The site on this Streptomyces resolvase/invertase-type recombinase catalytic domain-containing protein poses a mixed chemical problem: a binder has to fit strands rich in aromatic and aliphatic residues while accommodating charges on the surrounding helices and loops. All structures and binding effects here are computed, not measured.

Target sequence: MPTTPPLAFVYDRCATRSHAMLELRLAGCRAYAERQGWEVAGWWVDFGDAALGGERPELGALIGMLGRQVVVRRAFCLVHHWNRFAHDAEGRLTLQRRVAEAGGYSVTTFGESDGSDERAGYARVPTAQAGRQPLG

Starting minibinder, 76 residues: MKEARRKLEKLLEKPEKVTQEALKEADRGAKIIFVFAHLEDGGKIRIRFISEDRELASTVVSAEQAAKIIAQLEKL

Predicted complex (target, then binder):
Amino acid sequence: MPTTPPLAFVYDRCATRSHAMLELRLAGCRAYAERQGWEVAGWWVDFGDAALGGERPELGALIGMLGRQVVVRRAFCLVHHWNRFAHDAEGRLTLQRRVAEAGGYSVTTFGESDGSDERAGYARVPTAQAGRQPLG
Amino acid sequence: MKEARRKLEKLLEKPEKVTQEALKEADRGAKIIFVFAHLEDGGKIRIRFISEDRELASTVVSAEQAAKIIAQLEKL
């Protein structure tokens, strides 16, 4: 009986020339997907100004393809850390919501998920400033 | 720049010719740091060639062609 593994849509962004850190984060995403038995659908990375702006063309493409794939397979948007979406909690939750609305789930390489079986309303981290990040 | 990009696109149309020598010539004005592949419509694969802070080129190929290209790039 064949079992189709979930798909991992790996996302990252890189606004600077921190290419070594990008490589380490992506290696972490690959290792995490392997441990979960997920098939990597690809690597979507926004570079430069696209990594800083609201458009995020690669993330948009990821969400579009994820939405088409969830018809036939479970799909996860896999990031190394929530800050790959945004530095602020509101931005992070907005992007997590976009993934959930497309039918997928957002997950970090630390095993955190957006908790989205009741999608945006219950995946709340109402104390997002006190989440897993120390206050600055 | 535009010429290097066109050379890379031609090589990707013929994946059996993608080699370390061809990639070095195609990026003569810039160093390729990443090559990313991801799923595209129709079961195709988009392959992106990334320099330090930008995409130099991208193309959409069949999954079979993508596998050949990735195998050649892993020898680099």

Design 1 makes Phe34→His and Glu52→Tyr in the binder. Phe34, on the first strand, rests against target His19 and Leu22; loop residue Glu52 pairs with target Arg17 and hydrogen-bonds through its backbone to His19. Carrying both mutations, the binder is predicted to bind worse than the start. His34 hydrogen-bonds to target His19 and trades Leu22 for Glu23, while Tyr52 merely leans on Arg17. Lost hydrophobic contact or the lost salt bridge could be responsible.

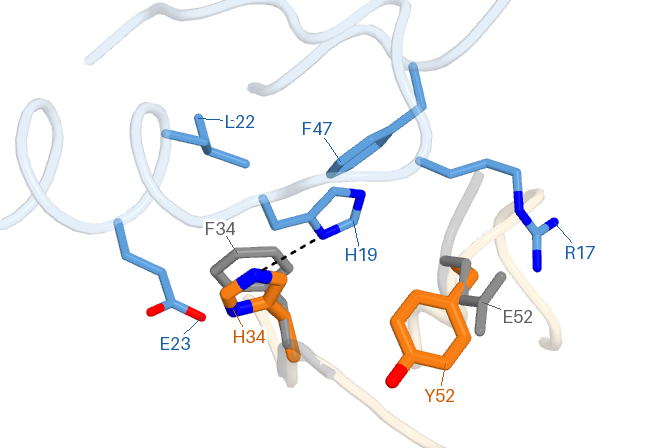
Phe34→His and Glu52→Tyr near target Arg17, His19 and Leu22, with old side chains gray, new ones orange and target residues blue. Only one of the repeated predictions is pictured each time, with dashes for its possible hydrogen bonds; the discussion ignores those that don't recur across predictions.

Design 2 makes His38→Trp on the first strand. His38 lies against target Gly42, Trp43 and Trp44, hydrogen-bonding to Trp44. The computed binding call is a large loss. No reliable pose emerges; the indole may be too bulky.

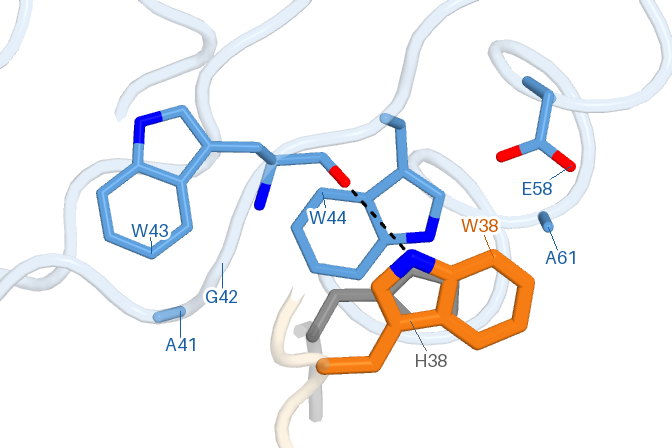
His38→Trp beside target Gly42, Trp43 and Trp44.

Design 3 makes Ile32→Glu, at a loop position without lasting target contact. The predicted verdict is essentially unchanged binding. Glu32 finds no steady partner either, and the start remains the running best.

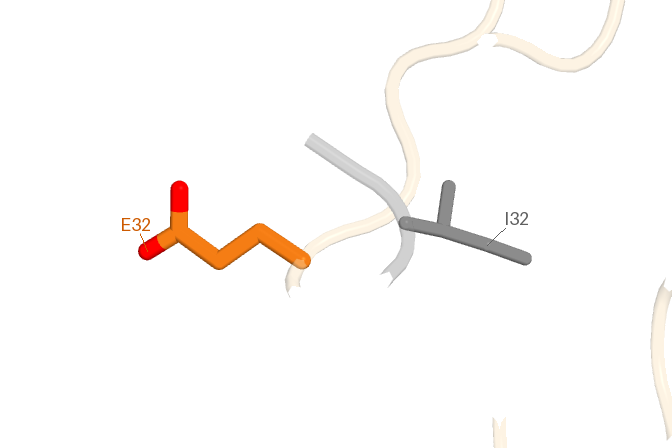
Ile32→Glu, with the old binder overlaid on the new pose and no target residue close enough to draw.

Design 4 makes His38→Asn, replacing the ring bonded to target Trp44. Carrying it, the binder is predicted to bind better, and becomes the running best. Asn38 keeps the same neighbours but hydrogen-bonds to the backbone of target Trp43, which binder Ala37 releases. Binder Arg46 also gains a salt bridge to target Glu58. A compact amide probably suits this backbone better than an imidazole.

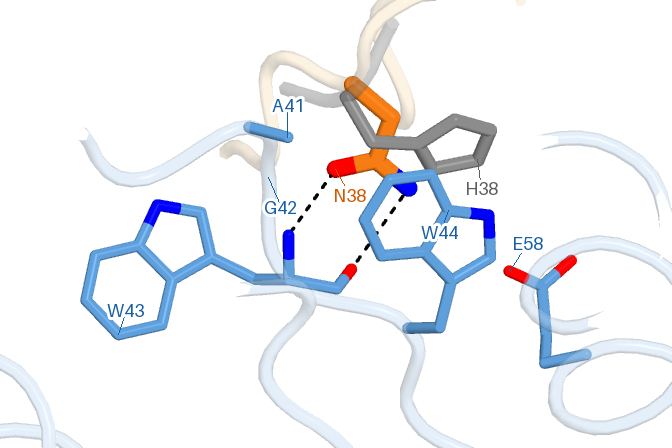
His38→Asn beside target Gly42, Trp43, Trp44 and Glu58.

Design 5 combines Ile32→Glu with Asp53→Asn. Ile32 has no steady partner, and loop residue Asp53 grazes target Arg17, Phe47 and Gly48. The modelled call is no real change. In a shifted pose, both new residues hydrogen-bond to target His19, and Asn53 also reaches the Thr16 backbone and Phe47. These gains may be cancelled because Glu32 approaches the like-charged target Glu23 and binder Glu52 loses its salt bridge.

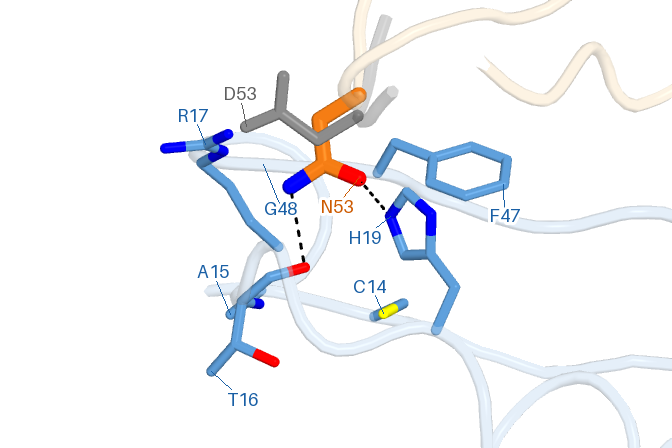
Asp53→Asn near target Thr16, His19 and Phe47.

Design 6 makes Asn38→Gly and Asp41→Phe. Asn38 bonds to the target Trp43 backbone, and Asp41, further along the strand, pairs with target Arg68. The predicted verdict is sharply reduced binding. No pose can be trusted. Both polar groups are gone and glycine may loosen the strand, but these effects cannot be separated.

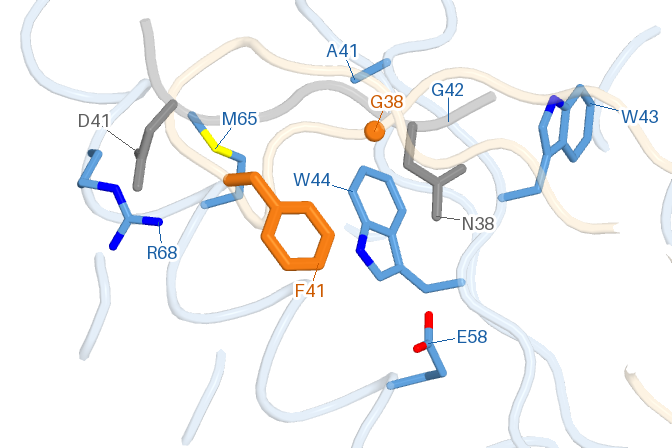
Asn38→Gly and Asp41→Phe, overlaid on the earlier pose, near target Trp43 and Arg68.

Design 7 makes Asp27→Met in the second helix along with Ile32→Glu; neither original residue holds a target contact. With this pair, the binder is expected to bind better than the running best, and both mutations carry forward. Glu32 and binder Asp53 hydrogen-bond to target His19, Asp53 settles against target Phe47, and binder Phe34 reaches target Leu26, though some other contacts lapse. Met27 has no steady partner and Glu32 alone is neutral in design 3, so the contacts do not settle which mutation matters.

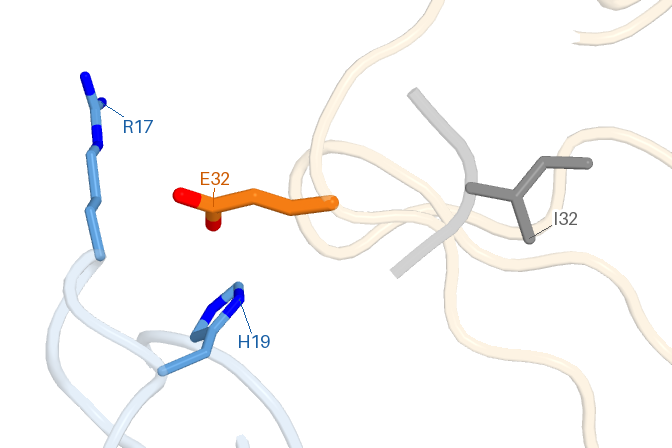
Ile32→Glu near target Arg17 and His19, with the old binder overlaid on the new pose.

Design 8 makes Phe36→Ser and Ala37→Phe in the first strand. Phe36 covers target Leu26, Trp43 and Val45, while Ala37 skims target Ala41, Gly42 and Trp43. The computed call is a large loss. Ser36 hardly reaches target Trp43, although Phe37 packs there and makes a backbone hydrogen bond. A ring one position along apparently cannot replace the original hydrophobic cover.

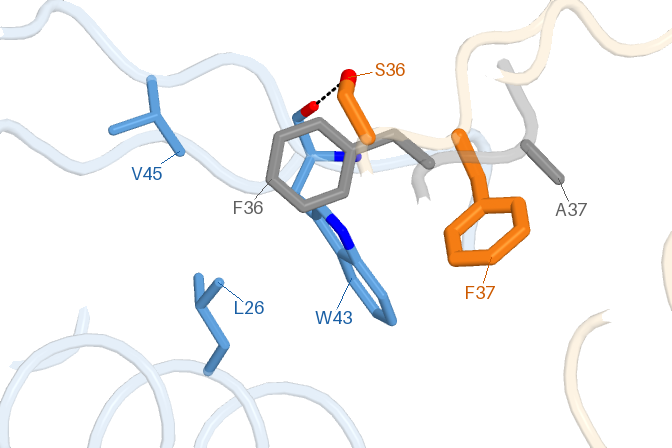
Phe36→Ser and Ala37→Phe beside target Leu26, Trp43 and Val45.

Design 9 makes Asn38→Glu, replacing the amide nestled against target Gly42, Trp43 and Trp44. The predicted verdict is greatly reduced binding. The pose is uncertain, but glutamate is longer, charged and unable to donate a side-chain hydrogen bond, any of which could matter.

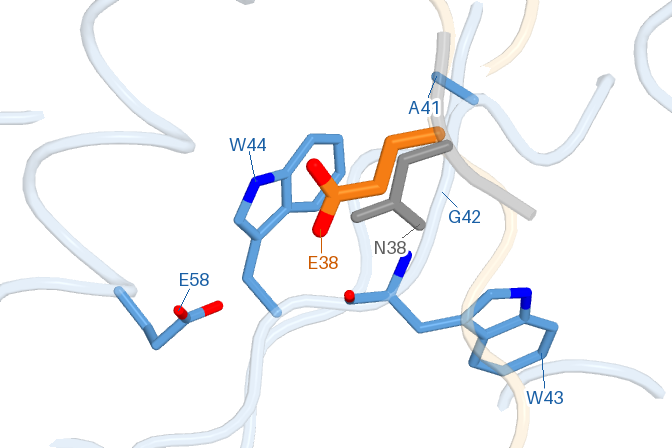
Asn38→Glu, overlaid on the earlier pose, beside target Gly42, Trp43 and Trp44.

Design 10 makes Leu39→Phe and Asp53→Asn. Strand residue Leu39 pairs backbones with target Ala41 and touches Met65 and Gln69; Asp53 meets target His19 and Phe47. Carrying both, the binder is predicted to bind like the running best, and neither is kept. Phe39 adds target Leu7 and Asn53 adds a bond to the target Thr16 backbone, without evident benefit.

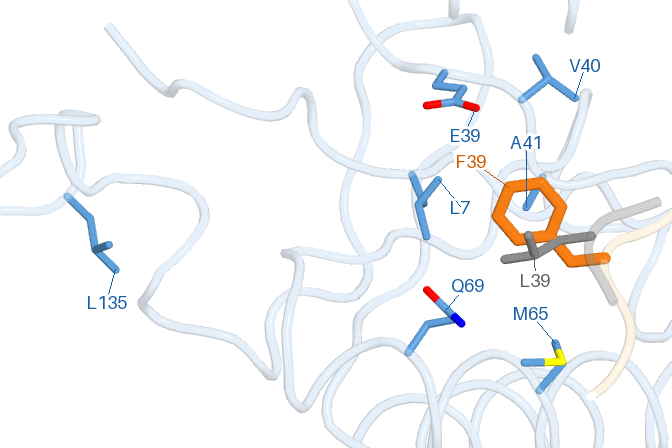
Leu39→Phe among target Leu7, Ala41, Met65 and Gln69.

Design 11 makes Phe34→Ile and Phe36→Tyr. Phe34 spans target His19, Leu22, Glu23, Leu26 and Phe47, and Phe36 sits on target Leu26, Trp43 and Val45. The modelled call is a loss. Ile34 only brushes target His19 and Phe47, and Tyr36 gives up Leu26. Thinner packing against the target helix is the likely cost.

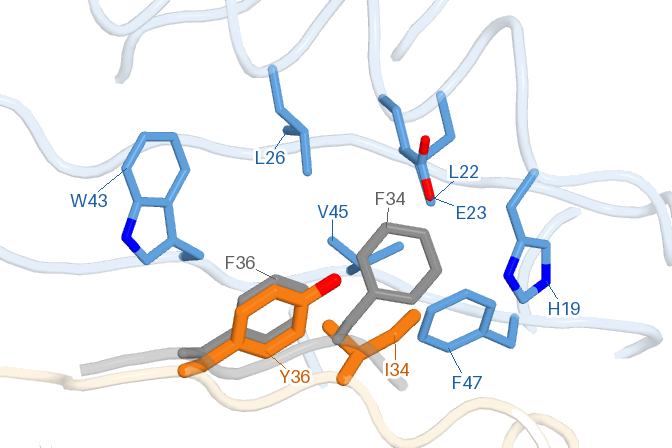
Phe34→Ile and Phe36→Tyr near target His19, Leu26, Trp43 and Phe47.

Design 12 makes Glu9→Arg and Asp53→Asn. Glu9, in the first helix, has no stable target contact; Asp53 touches target His19 and Phe47. The predicted verdict is improved binding, making this the running best. Asn53 adds the target Thr16 backbone bond, and binder Glu32 now lies against target His19 and Arg17, forming a salt bridge with the latter. Arg9 holds no contact, yet the earlier pairs containing Asn53 are neutral, so neither mutation earns sole credit.

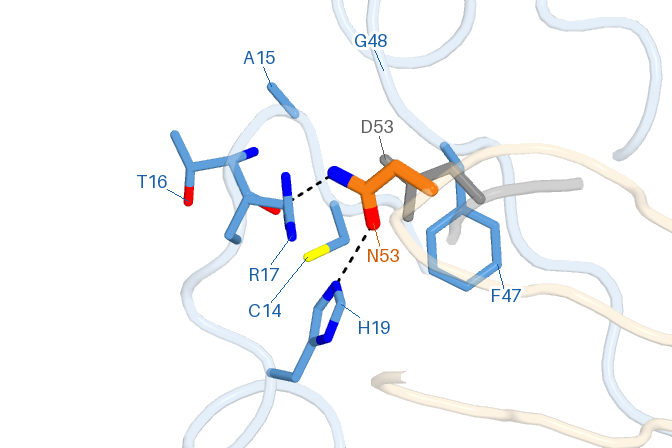
Asp53→Asn beside target Thr16, Arg17, His19 and Phe47.

Design 13 makes Asn38→His and Glu40→Ser. Asn38 bonds to the target Trp43 backbone, while strand neighbour Glu40 grazes target Met65. With these mutations, the binder is expected to bind worse than the running best. His38 bonds to target Trp44 instead, Ser40 stays peripheral, and binder Glu32 loses its salt bridge. Design 4 points to histidine as the likelier cause.

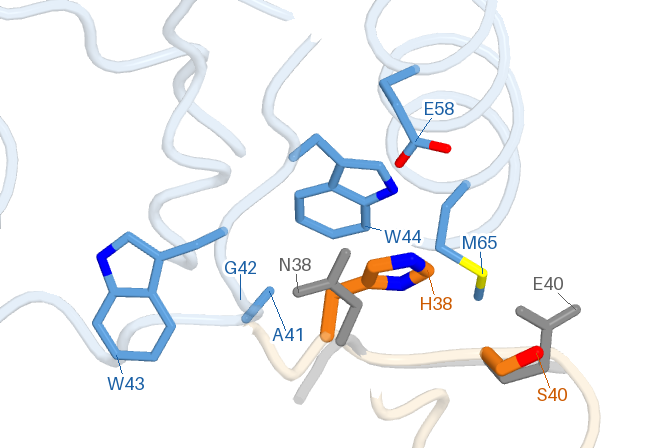
Asn38→His and Glu40→Ser near target Trp43, Trp44 and Met65.

Design 14 makes Ala37→Gln and Arg48→His. Ala37 makes only glancing contact, whereas Arg48, on the second strand, bonds to the target Val45 backbone and pairs with target Glu58. The computed call is a large loss. Gln37 gains a backbone bond to target Trp43, but His48 scarcely reaches Glu58, and binder Glu32 disengages. Losing arginine's length and charge is a plausible explanation.

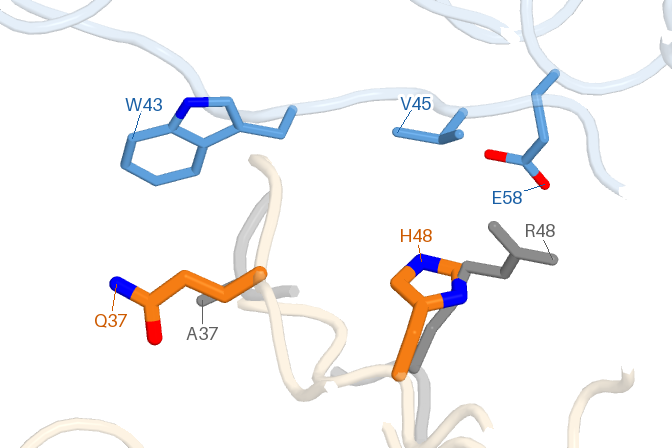
Ala37→Gln and Arg48→His beside target Trp43, Val45 and Glu58.

Design 15 makes Glu32→Tyr and Asn38→Glu. Glu32 engages target Arg17 and His19, and Asn38 the target strand around Trp43. The predicted verdict is much weaker binding. There is no dependable pose to inspect. Glu38 alone does comparable damage in design 9, so little can be inferred about tyrosine.

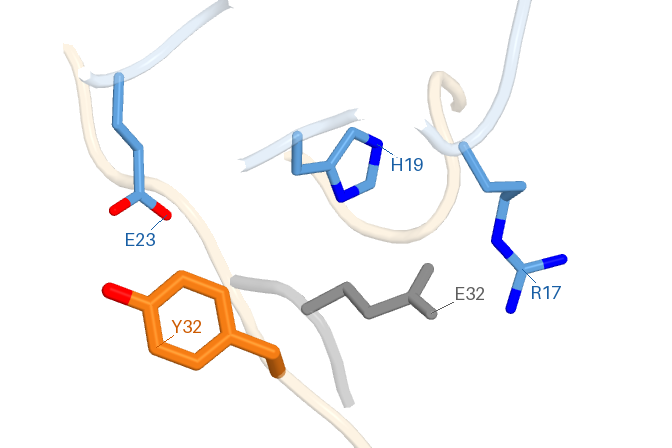
Glu32→Tyr, overlaid on the earlier pose, near target Arg17, His19 and Glu23.

Design 16 makes Phe34→Leu and Asp41→Ser. Phe34 contacts target His19, Leu22, Glu23 and Phe47, and Asp41 pairs with target Arg68. Carrying both, the binder is predicted to bind worse than the running best. The pose moves, Leu34 misses target Leu22, and the salt bridges from binder positions 32 and 41 disappear. Either mutation could contribute.

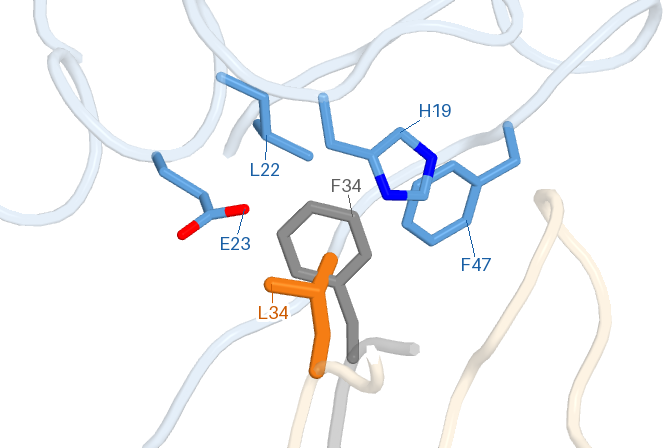
Phe34→Leu among target His19, Leu22, Glu23 and Phe47.

Design 17 makes Phe34→Arg, removing the ring from those same target neighbours. The modelled call is a loss. Arg34 forms a salt bridge with target Glu23 but leaves Leu22 and Phe47, and binder Glu32 lets go of target Arg17 and His19. The new charge pair seems a poor exchange for aromatic packing.

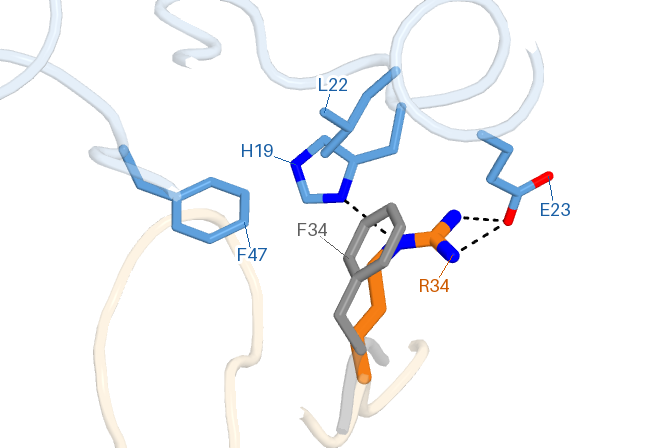
Phe34→Arg among target His19, Leu22, Glu23 and Phe47.

The best overall is design 12, carrying Glu9→Arg, Asp27→Met, Ile32→Glu, His38→Asn and Asp53→Asn. It is predicted to bind far better than the start, with a confidently modelled interface.

Final sequence: MKEARRKLRKLLEKPEKVTQEALKEAMRGAKEIFVFANLEDGGKIRIRFISENRELASTVVSAEQAAKIIAQLEKL

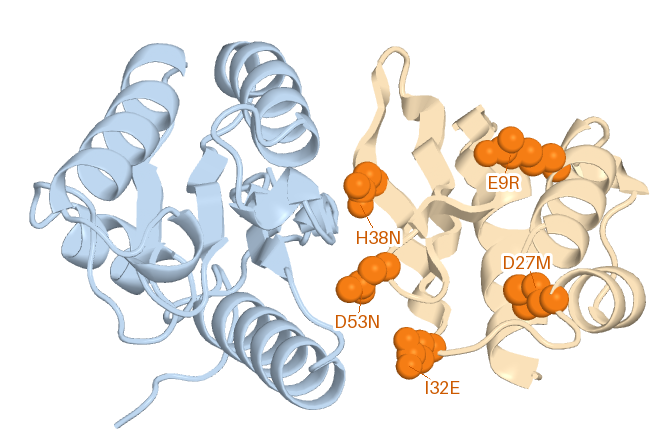
The final complex, with the target pale blue, the binder pale orange and side chains that differ from the start as orange spheres.

The predictions favor a binder strand with phenylalanines at 34 and 36, covering the target's hydrophobic patch around Leu22, Leu26, Trp43 and Phe47. Binder position 38 is best served by asparagine bonded to the target backbone, while 39 appears to accept leucine or phenylalanine. Around this core, the favored design pairs binder Arg46 and Arg48 with target Glu58, binder Asp41 with target Arg68, and binder Glu32 and Glu52 with target Arg17, while binder Asn53 bonds to target Thr16 and His19; their individual contributions are less certain. The predictions argue against tryptophan or glutamate at binder position 38 and arginine at 34. On the evidence of paired mutations, they also disfavor shrinking either phenylalanine or removing the charges at 41, 48 and 52.